Interviewer: The target is transcription elongation factor Spt4: MKQVYRACKKCKRITTEKNCAFHPEEKTTPDWLGFVIVAEPANSTIAAKAGIKEKGVYAIKVRQ

The starting antibody Fv, numbered sequentially along each chain, is: VH: QVQLQESGPGLVKPSQTLSLTCSFSGFSLSLTPVILGWIRQPSGKGLEWLAHIDFLDKKEYNPSLKSRLTISKDTSKNQVSLKITSVTAADTAVYFCARGNFKSESIVSWGQGTLVTVSS VL: DIQMTQSTSSLSASVGDRVTITCRASQSIGNDLNWYQQKPGKAVKLLIYWASKLHSGVPSRFSGSGSGTDYTLTISSLQQEDFATYFCQQSYDYPLTFGQGTKLEIK

A model of the two together, with the target as the first chain:
Amino acid sequence: MKQVYRACKKCKRITTEKNCAFHPEEKTTPDWLGFVIVAEPANSTIAAKAGIKEKGVYAIKVRQ
Amino acid sequence: QVQLQESGPGLVKPSQTLSLTCSFSGFSLSLTPVILGWIRQPSGKGLEWLAHIDFLDKKEYNPSLKSRLTISKDTSKNQVSLKITSVTAADTAVYFCARGNFKSESIVSWGQGTLVTVSS
Amino acid sequence: DIQMTQSTSSLSASVGDRVTITCRASQSIGNDLNWYQQKPGKAVKLLIYWASKLHSGVPSRFSGSGSGTDYTLTISSLQQEDFATYFCQQSYDYPLTFGQGTKLEIK
């Protein structure tokens, strides 16, 4: 089966799973656009403003 | 610019394990969400996809080689590696490492390839 | 497995010709079709992804079309540097598979 990269509807974290590992009741969607890499969230102004606390790849826009 | 350089043994005896490493320059594996993989081409023949690993550490293998393949990556060394166990003459080929776009899964960068010959 | 077939293994053409290379999938693959160019001694280059999208830096004389099972690569006016082997590849399902290649030779 081909992998589909999805974004969490709550935190926008990119994953291949249908549910978000950090938000188990949240669904993920393949309908997202753009991404940003957060390597050091504690030292990132962008991560702080977006409420991102975990290292990872995050979608910029997610269709709700 | 982005460069991919394969490193391999050149010659491997039958039944041994073939080990390949690809080193990347011009980008960082820790900062770039890509798919990294291996493709081979026997002399005068077509291309065969072997394996890939993505930025989430999810691995995919060509089932025709069954469990003989192991792909791994080392983001701190900017490297991806492939092992093929129990090699035979059929594993003689040019081996390419590959960098793919994770959305399209198209191979956006290829190494120049390294020849591996399996011979007694 | 999805078999990719390039029915023509070798094609002769002259500089300036319009060239079409075909590729057929054994099942529908949507738009998940890529085209590559291979020359001896050089790294393989991506030309087209998603069936019709031109990869950055690829000359506009290259174009791709098709959907479902039938796809084409077109070179609108062949240049000297375009003599190479061309492969299609599907990215719809694993294992990822390539066509056998079409070698484009000078006439």

Designer: The structures and binding effects, however plausible, are all computed rather than measured.

Interviewer: Is binding stronger or weaker with VH p.Thr32Val?

Designer: Neither; it is predicted to be about equal. Both side chains only graze target Ile37 from CDR-H1. VL Tyr92 gains a backbone hydrogen bond with target Lys2, and VL Asp93 settles against target Met1, without evident benefit. The starting design remains the current lead.

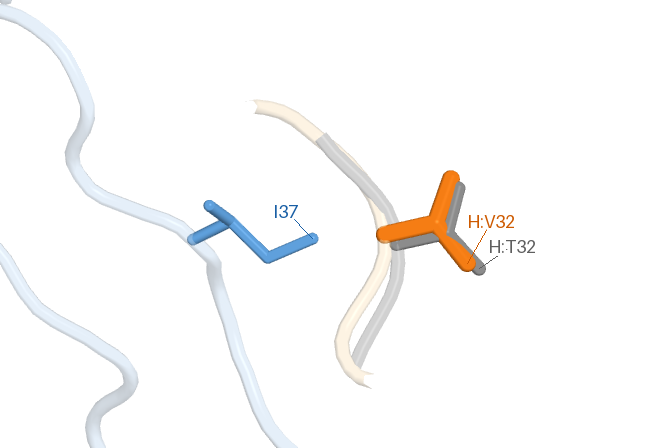
VH p.Thr32Val beside target Ile37, with the old side chain gray, the new one orange and the target blue. Dashes in these pictures mark polar contacts in a single prediction; the text counts only contacts that most of the models share.

Interviewer: Any binding penalty from VH p.Lys58Thr?

Designer: None predicted, and no bonus either. In CDR-H2, lysine rests against target Gln3 and Thr16, while the shorter threonine reaches only Gln3. The Thr16 contact seems dispensable, but lysine stays.

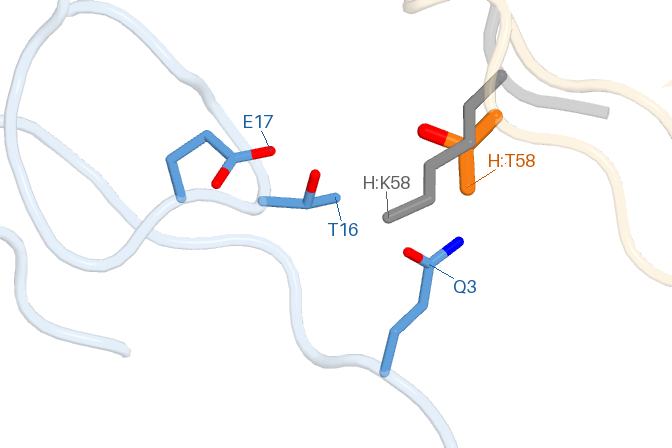
VH p.Lys58Thr with target Gln3, Thr16 and Glu17.

Interviewer: Would VH p.Thr32Met give me a better binder?

Designer: No, a predicted equivalent, so threonine stays. Despite its length, methionine also just brushes target Ile37, suggesting this position contributes little.

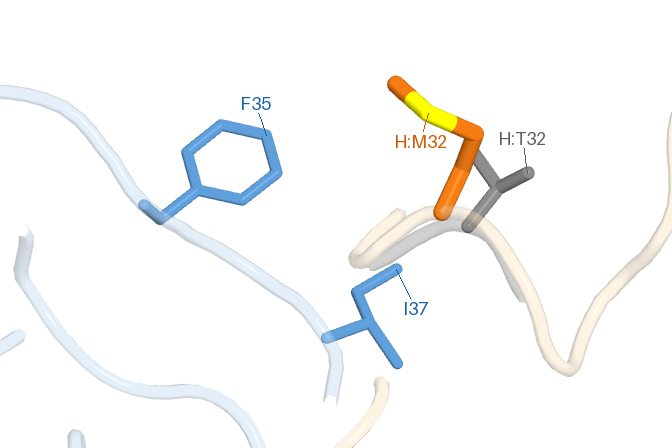
VH p.Thr32Met with target Phe35 and Ile37.

Interviewer: Rank VH p.Ile35Trp against the current lead.

Designer: The current lead is predicted to bind more strongly. Its CDR-H1 isoleucine hardly meets target Tyr5, and with tryptophan the complex cannot be placed reliably. The large ring may crowd its surroundings.

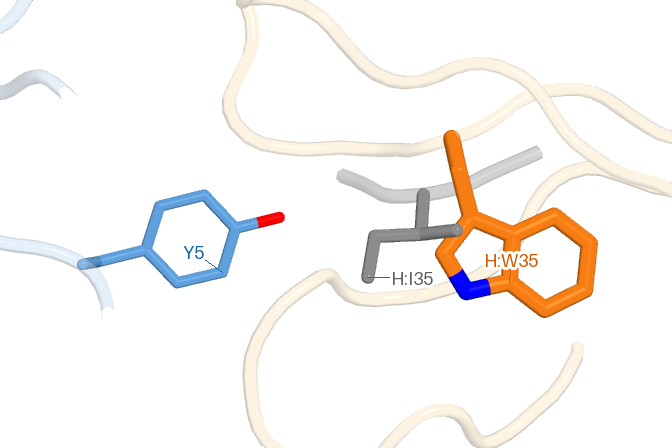
VH p.Ile35Trp with target Tyr5.

Interviewer: What does VH p.Phe102Lys do to the interaction?

Designer: It loosens the modelled interaction and is dropped. This CDR-H3 phenylalanine lies against target Tyr5, Trp32 and Phe35, whereas lysine yields no dependable binding arrangement. A charged, flexible side chain probably suits that aromatic patch poorly.

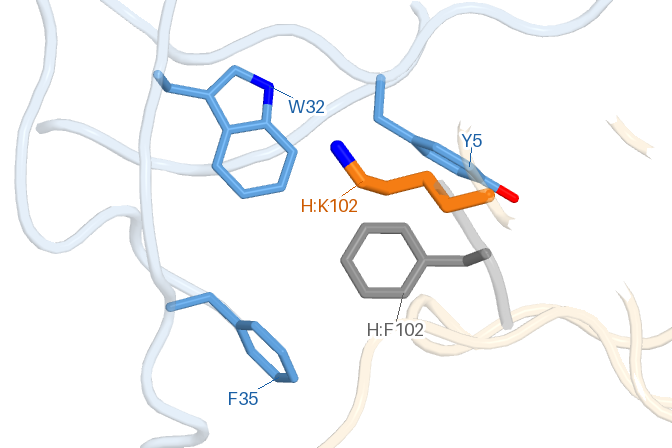
VH p.Phe102Lys with target Tyr5, Trp32 and Phe35.

Interviewer: Pick the word for binding with VL p.Tyr94Leu: stronger or weaker?

Designer: Neither; the prediction is about level, so tyrosine stays. From CDR-L3 it covers target Met1 and Lys2. Leucine keeps only Met1, so the ring appears unnecessary in this setting.

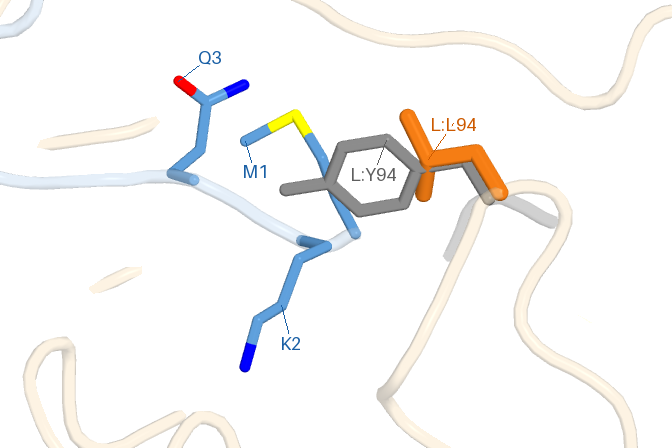
VL p.Tyr94Leu with target Met1, Lys2 and Gln3.

Interviewer: Any penalty or bonus from VH p.Pro33Leu?

Designer: A large predicted bonus, and this variant becomes the current lead. Both CDR-H1 residues contact Phe35, Ile37 and Val57 on the target's strands, but leucine may fill that hydrophobic patch better.

Elsewhere, hydrogen bonds form from the backbones of VH Lys103 and VL Tyr92 to target Lys2, and from VH Glu105 to the backbone of target Gln3. VH Phe102 leaves target Phe35, and VH Lys103 leaves target Trp32, suggesting the interface resettles.

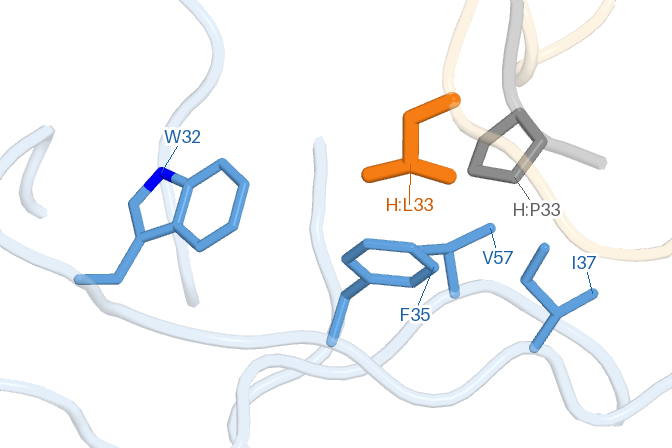
VH p.Pro33Leu with target Trp32, Phe35, Ile37 and Val57.

Interviewer: Would VH p.Leu33Val give me a better binder than I have now?

Designer: No, a worse one by prediction, so leucine stays. Valine touches the same target residues, and the contacts VH Phe102 and Lys103 gave up return. However, VH Leu56 loses target Ile14, and VH Glu60 and Glu105 lose their hydrogen bonds to target Gln3. Since proline and valine both trail leucine, reach probably matters alongside hydrophobicity.

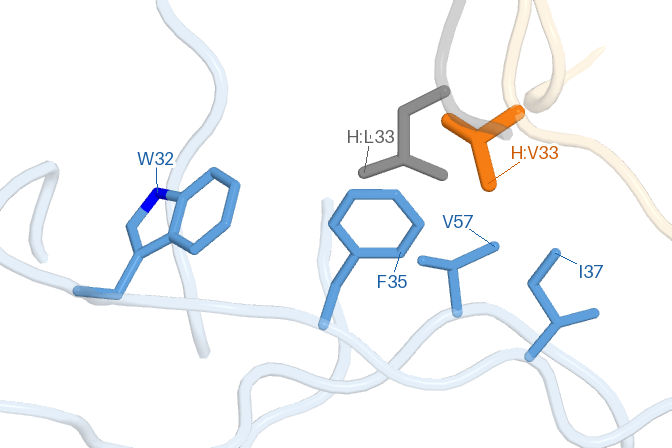
VH p.Leu33Val with target Trp32, Phe35, Ile37 and Val57.

Interviewer: Which binds more strongly, VH p.Leu56Gln or the current lead?

Designer: The current lead, by a wide computed margin. Its CDR-H2 leucine nestles against target Tyr5, Ile14 and Thr15, while glutamine leaves the docking uncertain. A polar amide is probably costly to bury there.

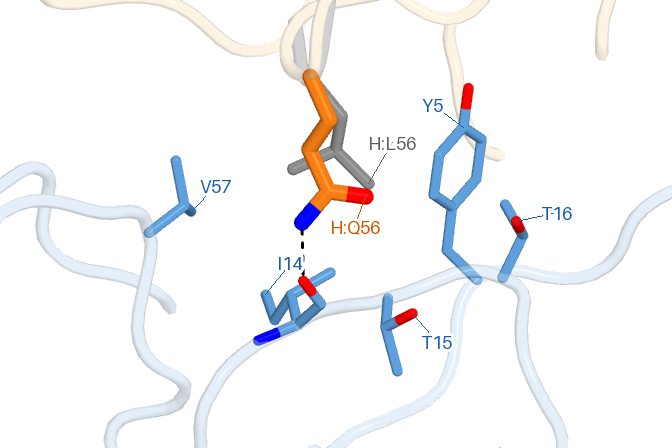
VH p.Leu56Gln with target Tyr5, Ile14 and Thr15.

Interviewer: Say what VH p.Ser30Ala does to the interaction.

Designer: Nothing notable; predicted binding holds, and serine stays. Either residue only skims target Ile37 from CDR-H1. The backbone hydrogen bond from VH Lys103 to target Lys2 disappears at no apparent cost.

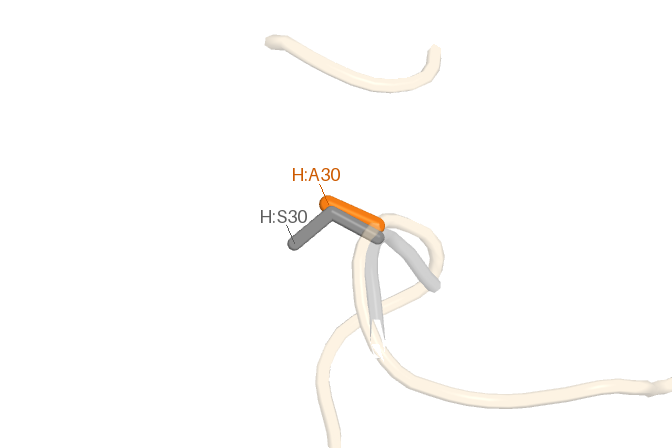
VH p.Ser30Ala, with no target residue close enough to draw.

Interviewer: Stronger or weaker with VH p.Phe55Asn?

Designer: Far weaker, as modelled, so phenylalanine stays. Its ring extends from CDR-H2 across target Tyr5, Ile14 and Val57. Asparagine gives no trustworthy complex, plausibly because a small polar group cannot replace that broad nonpolar surface.

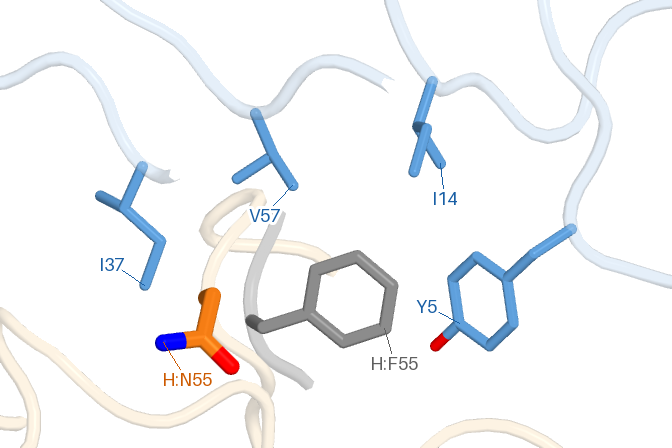
VH p.Phe55Asn with target Tyr5, Ile14, Ile37 and Val57.

Interviewer: Any penalty or bonus from VH p.Glu105His?

Designer: A predicted bonus, and it joins VH Leu33 in the current lead. Like glutamate, this CDR-H3 histidine contacts target Lys2 and hydrogen-bonds to the backbone of target Gln3. It also packs against Gln3, which may explain the gain, although VH Lys103 loses its backbone hydrogen bond to target Lys2.

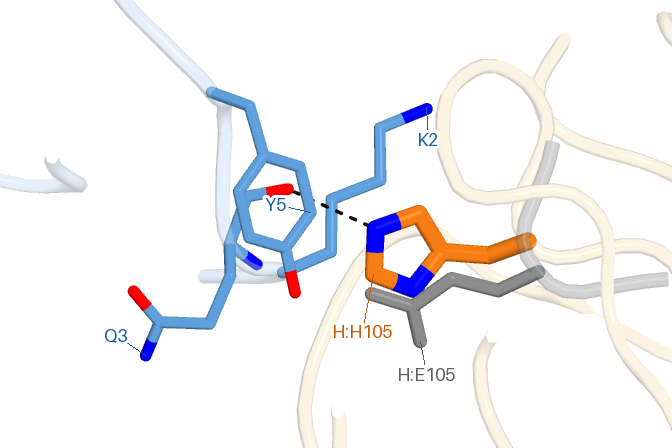
VH p.Glu105His with target Lys2, Gln3 and Tyr5.

Interviewer: Would ordering VL p.Leu96Phe get me a better binder?

Designer: Yes, a better predicted binder, so it is carried forward too. The CDR-L3 leucine has no consistent target contact, whereas phenylalanine reaches target Lys2, perhaps lying along its hydrocarbon stem. VL Tyr94 also gains a hydrogen bond to the backbone of target Gln3.

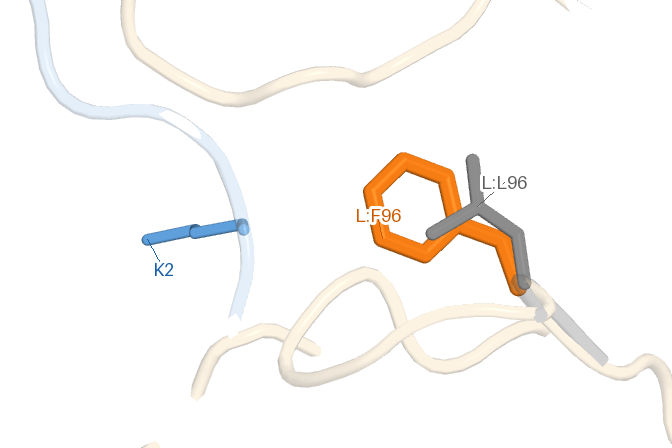
VL p.Leu96Phe with target Lys2.

Interviewer: Rank VH p.Ile35Val against the current lead.

Designer: The current lead is expected to bind more strongly. Both residues scarcely touch target Tyr5, so direct contact explains little, though VH His105 loses its packing against target Gln3. With tryptophan also worse, isoleucine may be the size that supports the neighbouring loops.

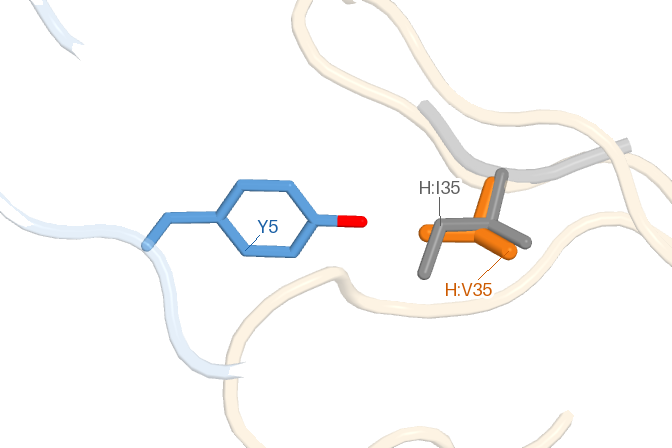
VH p.Ile35Val with target Tyr5.

Interviewer: How does VL p.Tyr92Met affect the interaction?

Designer: The computed interaction holds, and tyrosine stays. Both CDR-L3 residues lean on target Met1 and form a backbone-to-backbone hydrogen bond with target Lys2. Such a bond needs no particular side chain, which may explain the tolerance.

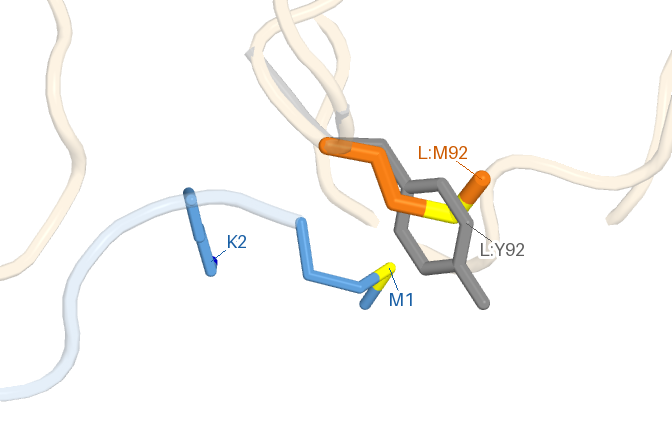
VL p.Tyr92Met with target Met1 and Lys2.

Interviewer: Is binding stronger or weaker with VH p.Asp54Trp?

Designer: Much weaker in the prediction, so aspartate stays. From CDR-H2 it both touches and hydrogen-bonds to target Tyr5. With tryptophan no convincing bound structure emerges; it probably forfeits that bond and overfills the site.

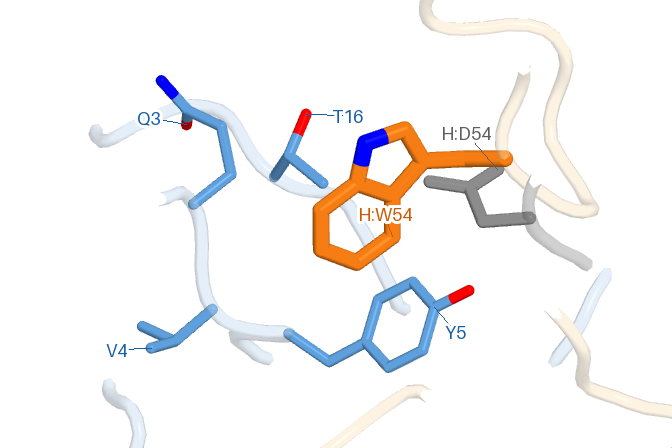
VH p.Asp54Trp with target Gln3, Val4, Tyr5 and Thr16.

Interviewer: Which design comes out best overall?

Designer: The one carrying VH p.Pro33Leu + VH p.Glu105His + VL p.Leu96Phe. It is predicted to bind far better than the start, with moderate confidence in its modelled interface.

Its sequence is: VH: QVQLQESGPGLVKPSQTLSLTCSFSGFSLSLTLVILGWIRQPSGKGLEWLAHIDFLDKKEYNPSLKSRLTISKDTSKNQVSLKITSVTAADTAVYFCARGNFKSHSIVSWGQGTLVTVSS VL: DIQMTQSTSSLSASVGDRVTITCRASQSIGNDLNWYQQKPGKAVKLLIYWASKLHSGVPSRFSGSGSGTDYTLTISSLQQEDFATYFCQQSYDYPFTFGQGTKLEIK

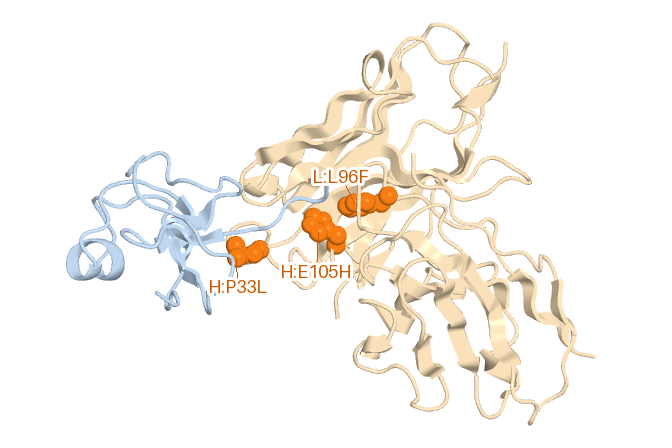
The whole final complex, with the target pale blue, the binder pale orange and side chains that differ from the start as orange spheres.

Interviewer: What does this target want from a binder?

Designer: The predictions favor hydrophobic cover for the target's strands and nearby aromatics: VH Leu33 on target Phe35, Ile37 and Val57, VH Phe55 and Leu56 around target Tyr5 and Ile14, and VH Phe102 against target Tyr5 and Trp32. Compact VH Asp54 supplies a hydrogen bond to target Tyr5.

At the target's N-terminus, they favor rings at VH His105 and VL Phe96 against target Lys2, which also forms a salt bridge with VL Asp32. VL Tyr92, Asp93 and Tyr94 hydrogen-bond to the target backbone from Met1 to Gln3.

VH positions 30, 32 and 58 and VL positions 92 and 94 tolerate the substitutions tried, without gain. The predictions argue against polar or charged replacements at VH 55, 56 and 102, tryptophan at VH 35 or 54, and shortening VH Leu33 or Ile35 to valine.